Client: The target is the biofilm formation regulator BssR from Kosakonia.

Target sequence: MTADELARRLVMKLMTARTDLAAYIQMRKAKGYMSVNENDRLREMFFALALEIRDKSERLQEIQDRDTRSAMYSAEEALSSAAVSLMSGRRDCANFISVNVDKLELSLNILDYSIQYLNEHSPLAEA

Starting minibinder: SDAEWFRFMIRWFDFFLGSPKLLREIEEVLEEAEEAVREGELDVDPEEVAELLEAVRERIRQH

The predicted pose of the binder on its target:
């Protein structure tokens, strides 16, 4: 599998993570709390994807376009930061948590910007 | 659960220490955890939280 093919597969996972983060933020703003189960699930998914990108970093360095490499690393950092933000927050009872939305929105904005480049401007978008 | 929160922190701690841009964020999480332990809101051993926080602060000083 080429570095470009690897990156395209990772972009698909990033889009899923972005959708889930956006949905989490929307529900958190609407309800004021989220279930601990959903919070834990997202945290694990975000760190697992961030680790996958870090583990593939030598392969990703083979990508010729510098801005594509930068967007991948920015997306990794946004996921890692989002996962850390999901570790904090006030627990109102055993099943619910109130996470700081401002930090999550920052991560989402960075993730969105990175994915937009990867889908619209990067040579990866040539399919 | 509080035990799952702590297991998650331990499981990924080497990842955190290898992420210079995350160190300040993790420091903040651990500082909040110290306060939560003092207030009885987080059921984790306070000495273990303090050890993780010092490890993060030591790594910050090295960078």

Consultant: All structures and binding changes here are computed predictions, not laboratory measurements.

Client: Does the binder swap F16→R impair binding to the target?

Consultant: Yes, binding is predicted to suffer. F16, in the binder's first helix, rests against the target's F47 and M87, and with arginine the binder cannot be placed reliably. A long, charged side chain probably suits that greasy surface poorly. The starting sequence remains the working design.

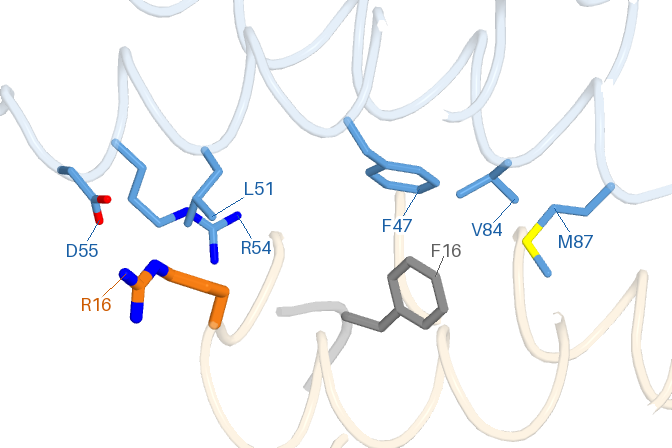
F16→R overlaid on the earlier pose, with the old side chain gray, the new one orange, and target residues including F47 and M87 blue. These views use one predicted model apiece and draw its polar contacts as dashes; the text counts only contacts that most of the models share.

Client: What's the binding verdict on F15→L?

Consultant: Unfavorable, with weaker binding expected. In the first helix, F15 nestles among the target's F47, A50, L51, R54 and S80. Leucine yields no dependable bound structure, perhaps because it is too small to span that patch. We keep F15.

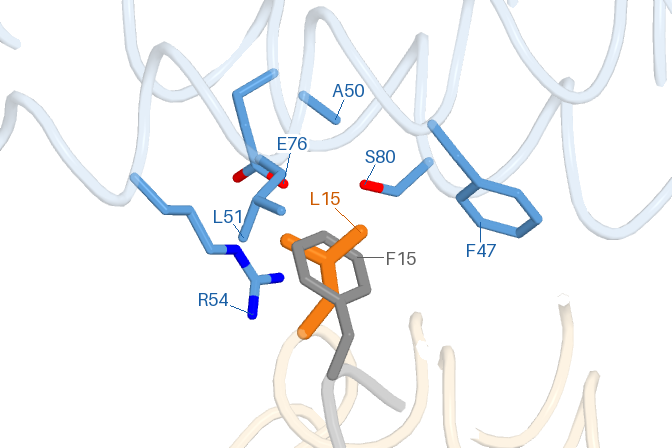
F15→L with target residues F47, A50, L51, R54 and S80.

Client: Rate F15→Y/I26→E as positive, negative or null for affinity.

Consultant: Strongly negative in the prediction, and the binder's placement becomes uncertain. Tyrosine adds a hydroxyl to the ring, while glutamate puts a charge where the second helix's I26 meets the target's V84. Burying that charge could be costly, but this design cannot separate the swaps. Neither is kept.

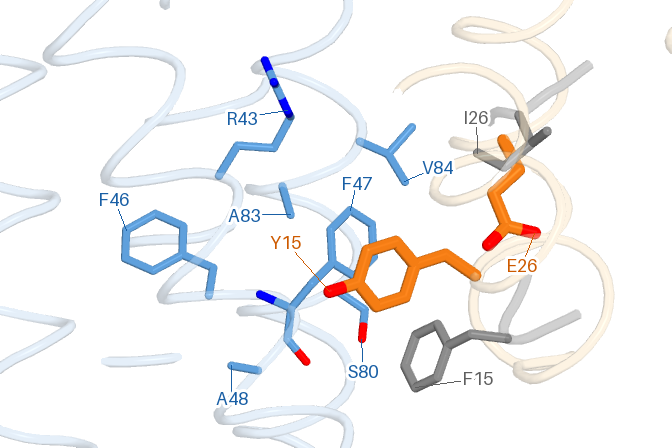
F15→Y/I26→E overlaid on the earlier pose, with target residues F47, S80 and V84.

Client: Would the binder bind better or worse after E25→N?

Consultant: Neither; predicted binding is similar. E25, in the second helix, hydrogen-bonds to the target's S81, whereas asparagine only grazes the target's V84. That bond looks dispensable, but with nothing gained, E25 stays.

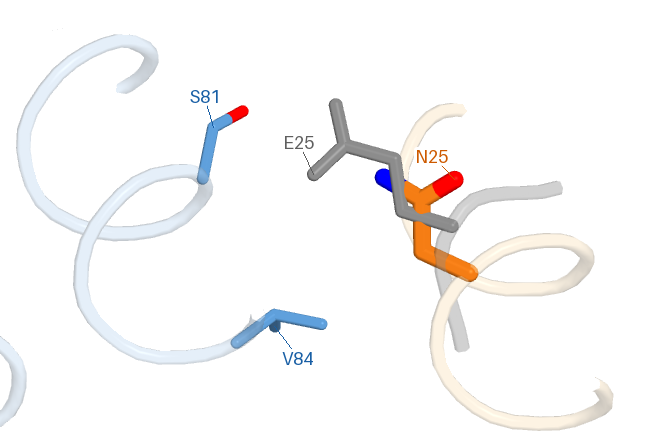
E25→N with target residues S81 and V84.

Client: Does K21→Q/L22→K impair binding?

Consultant: Yes, the prediction is much weaker binding, with no trustworthy complex. In the second helix, K21 forms a salt bridge with the target's E77, and L22 lies against its S80, S81 and V84. Removing the charge pair or forcing lysine into a close-packed spot could each hurt. Both swaps are dropped.

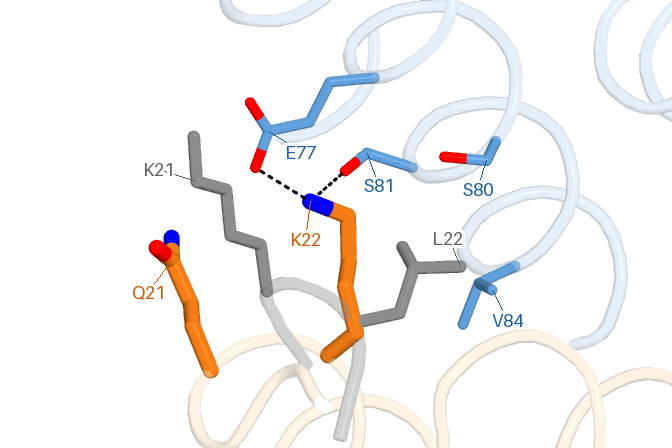
K21→Q/L22→K with target residues E77, S80, S81 and V84.

Client: What's the verdict on W12→L?

Consultant: Very favorable: much stronger predicted binding. In the first helix, tryptophan touches the target's F47, A48 and L51, while leucine keeps F47 and reaches V84 and M87 instead. The binder's R11 also gains contact with target F47, and its F16 with target S80.

The smaller side chain may let the helix seat better, outweighing the loss of the binder's S19 hydrogen bond and K21 salt bridge. W12→L enters the working design.

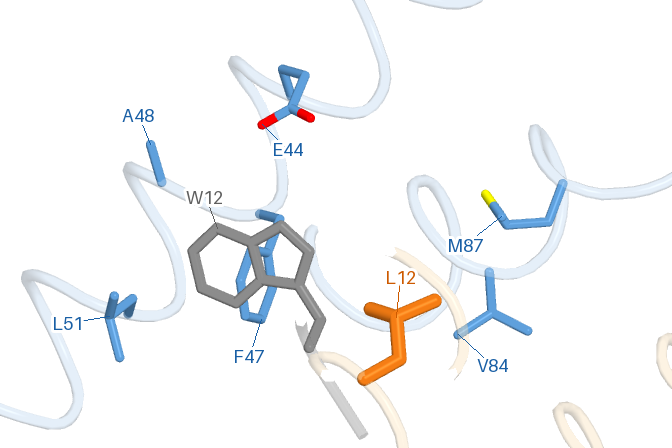
W12→L with target residues F47, A48, L51, V84 and M87.

Client: Is F16→Y positive, negative or null for affinity?

Consultant: Null, most likely, going by the prediction. F16 now touches the target's F47, R54 and S80. Tyrosine gives up R54 and adds a hydrogen bond to S80, while the binder's L12 loses target V84. Those changes may cancel out, and the swap is not adopted.

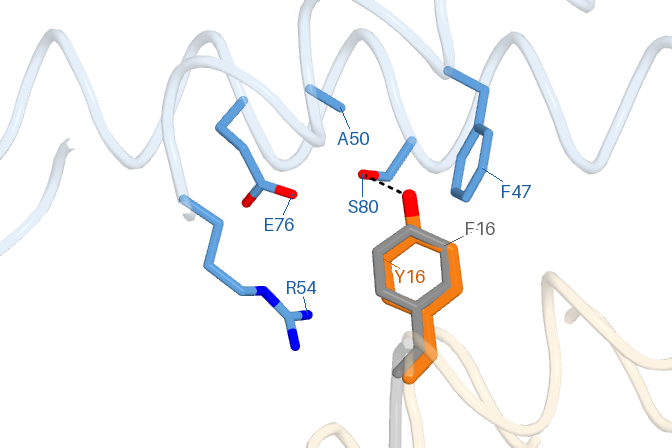
F16→Y with target residues F47, R54 and S80.

Client: Would binding be better or worse after W5→Y/L22→I?

Consultant: Much worse, as modelled. Like W5 in the first helix, tyrosine leans on the target's M87 and hydrogen-bonds to its backbone. Like L22, isoleucine meets the target's S80 and S81. The binder's L12 does lose target M87, but the contacts hardly explain so large a drop or show which swap causes it. We take neither.

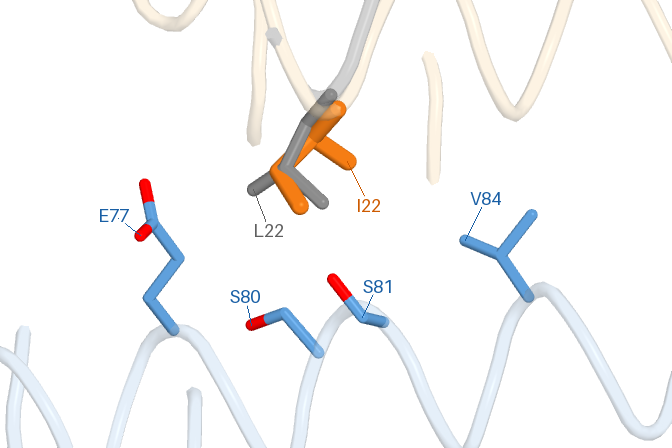
L22→I with target residues E77, S80, S81 and V84.

Client: Does E35→R impair binding?

Consultant: Yes, weaker binding is predicted. E35, in the second helix, only brushes the target's R90, and arginine finds no lasting partner. Despite new contacts elsewhere, the binder's E41 loses its salt bridge to R90. Reversing a charge near that target arginine may be the trouble, and E35 stays.

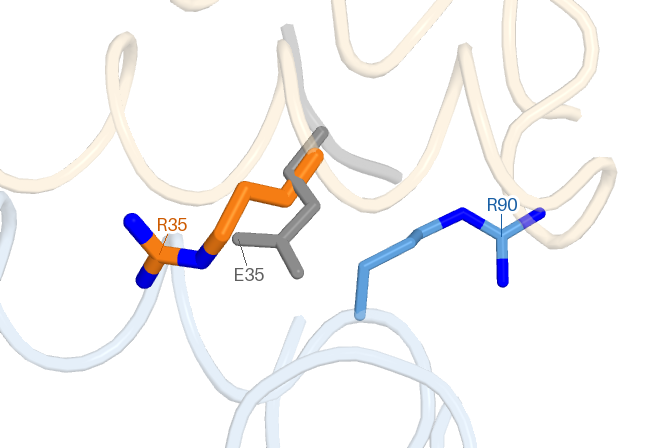
E35→R with target residue R90.

Client: What's the binding verdict on E25→D?

Consultant: Very unfavorable: computed binding is far weaker. Yet the shorter aspartate keeps the hydrogen bond to the target's S81, touches its V84 and forms a salt bridge with its K103. These contacts do not explain the loss. The working design is unchanged.

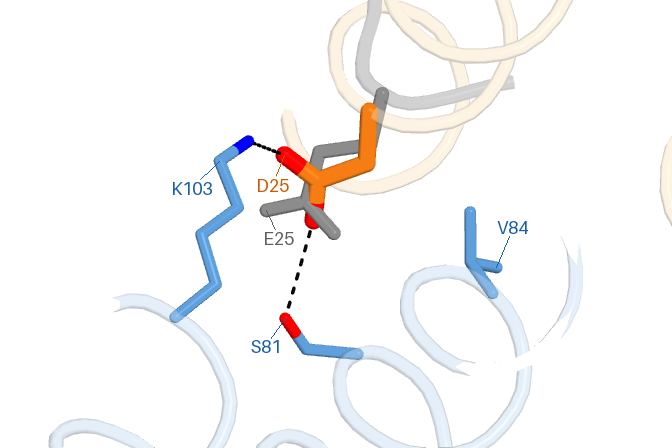
E25→D with target residues S81, V84 and K103.

Client: How would you rate S19→N/A36→K for affinity?

Consultant: Positive, according to the prediction. Neither S19, in the loop between the binder's helices, nor A36, in its second helix, has a stable target contact. Now N19 hydrogen-bonds to the target's E77, and K36 to the backbone of its G89. The binder's E41 also engages target R91.

Giving idle positions polar partners plausibly helps, though neither swap can be credited alone. Both join W12→L in the working design.

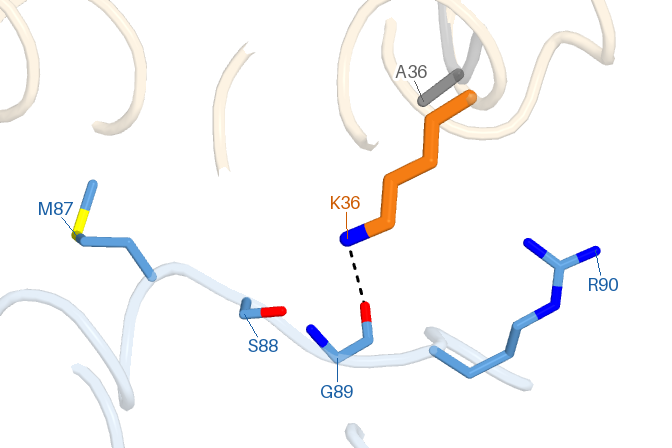
A36→K with target residues S88, G89 and R90.

Client: Would the binder do better or worse with F16→N?

Consultant: Better, the prediction says. In the working design, F16 by now touches only the target's S80, and asparagine hydrogen-bonds to that serine. The binder's L12 gains target A83, and its F15 gains target E76 and S80. A small, neutral polar group may suit the serine while leaving its neighbors room to settle, as arginine and tyrosine might not in the earlier designs. N16 is carried forward.

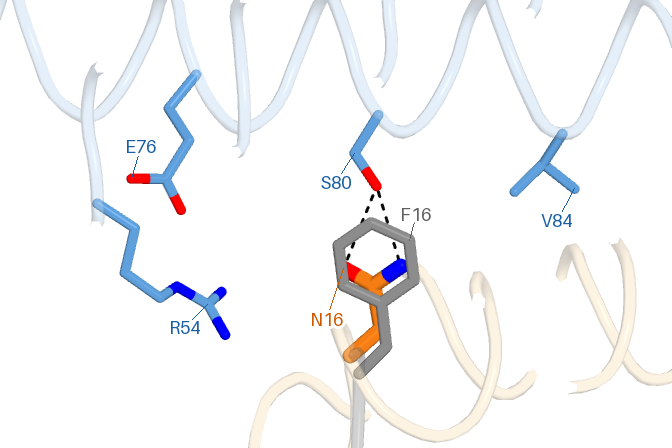
F16→N with target residues R54, E76, S80 and V84.

Client: Does K36→N/E41→D impair binding?

Consultant: No, predicted binding is left intact. Asparagine keeps the hydrogen bond to the target's G89, and aspartate, in a binder loop, keeps the salt bridge to its R90. Both stop packing against R90, and the bond to the target's R91 backbone goes, apparently at little net cost. The working design stands.

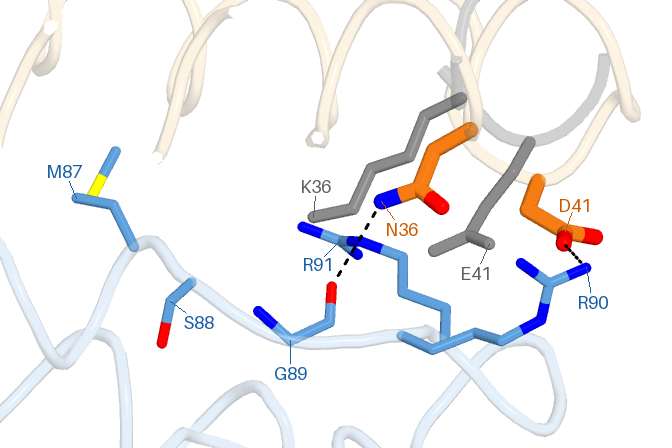
K36→N/E41→D with target residues G89, R90 and R91.

Client: And the verdict on K36→M?

Consultant: Indifferent, with no real change expected. Methionine lies along the target's R90 as lysine does, but lacks the hydrogen bond to G89. New packing nearby, including binder V29 against target S88, may compensate. We keep K36.

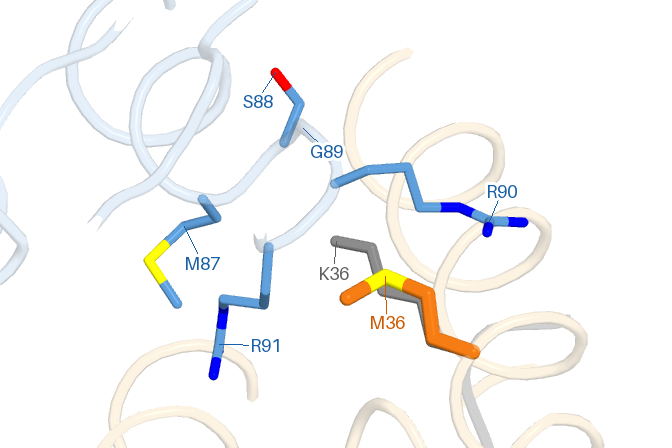
K36→M with target residues S88, G89 and R90.

Client: Rate R11→M/F15→Y for affinity.

Consultant: Most likely null, as computed. In the first helix, methionine retains R11's contact with the target's F47 but loses the salt bridge to its E44. Tyrosine preserves most of F15's packing, leaving target S80 and adding hydrogen bonds to target E76 and the A50 backbone.

Neither is adopted. The tolerance for tyrosine does suggest that I26→E caused the earlier loss, although the surrounding sequence differs.

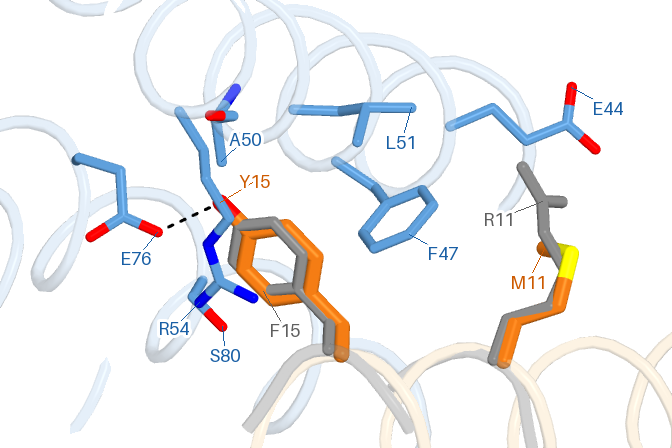
R11→M/F15→Y with target residues E44, F47, A50 and E76.

Client: Is binding better or worse after K36→A?

Consultant: Neither; it is predicted to be similar. Alanine loses the target's G89 and R90, and the binder's E41 loosens its hold on that loop. This hints that N19 matters more in the earlier paired gain, though N16 has arrived since. K36 stays.

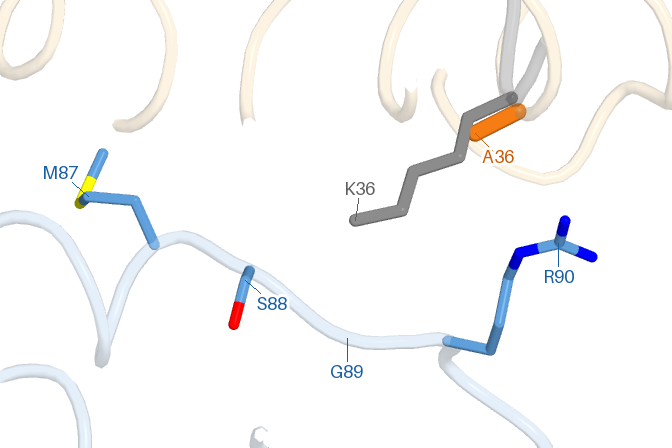
K36→A with target residues G89 and R90.

Client: Does R11→M alone impair binding?

Consultant: No, modelled binding holds. Contact with the target's F47 again survives while the salt bridge to E44 disappears, so that charge pair seems to add little. The working design keeps R11.

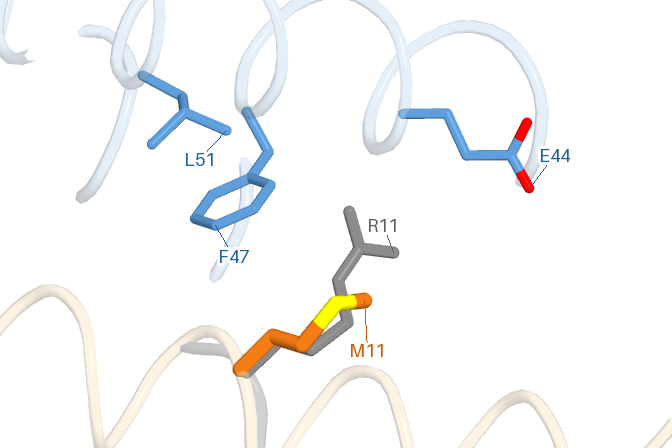
R11→M with target residues E44, F47 and L51.

Client: What's the binding verdict on L12→R?

Consultant: Very unfavorable: far weaker predicted binding, and no reliable docking arrangement. L12 sits among the target's F47, A83, V84 and M87, a nonpolar pocket that probably accommodates neither arginine's length nor its charge. Leucine stays.

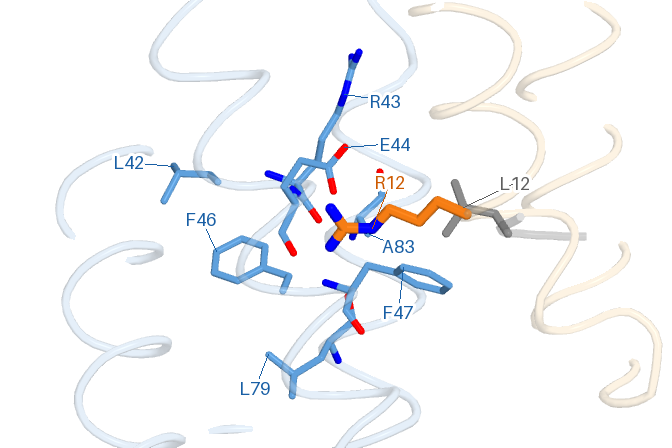
L12→R overlaid on the earlier pose, with target residues R43, F47 and A83.

Client: Which design comes out best overall?

Consultant: The one carrying W12→L/F16→N/S19→N/A36→K. It is predicted to bind far better than the start, with a confidently modelled interface.

Final sequence: SDAEWFRFMIRLFDFNLGNPKLLREIEEVLEEAEEKVREGELDVDPEEVAELLEAVRERIRQH

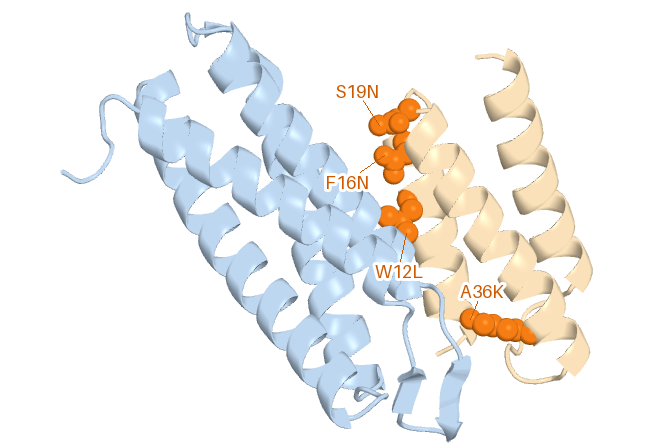
The final complex, with the target pale blue, the binder pale orange and the side chains that differ from the start as orange spheres.

Client: So what does this target want from a binder?

Consultant: The predictions favor a well-fitted nonpolar core over the target's F47, V84 and M87. The binder supplies it through W5, F8, M9, L12 and F15 in the first helix, and I26 and V29 in the second, with L22 alongside. Position 12 does much better with leucine than tryptophan, while position 15 appears to need an aromatic ring.

Around that core, they favor asparagine at binder position 16 for the target's S80, and probably at 19 for its E77. Acidic residues seem to suit the area around the target's R90, while binder positions 11 and 36 tolerate change.

They argue against arginine at binder positions 12, 16 and 35, leucine at 15 and aspartate at 25. Charges at 22 or 26 and the W5→Y/L22→I combination also look risky, though that evidence comes only from paired swaps.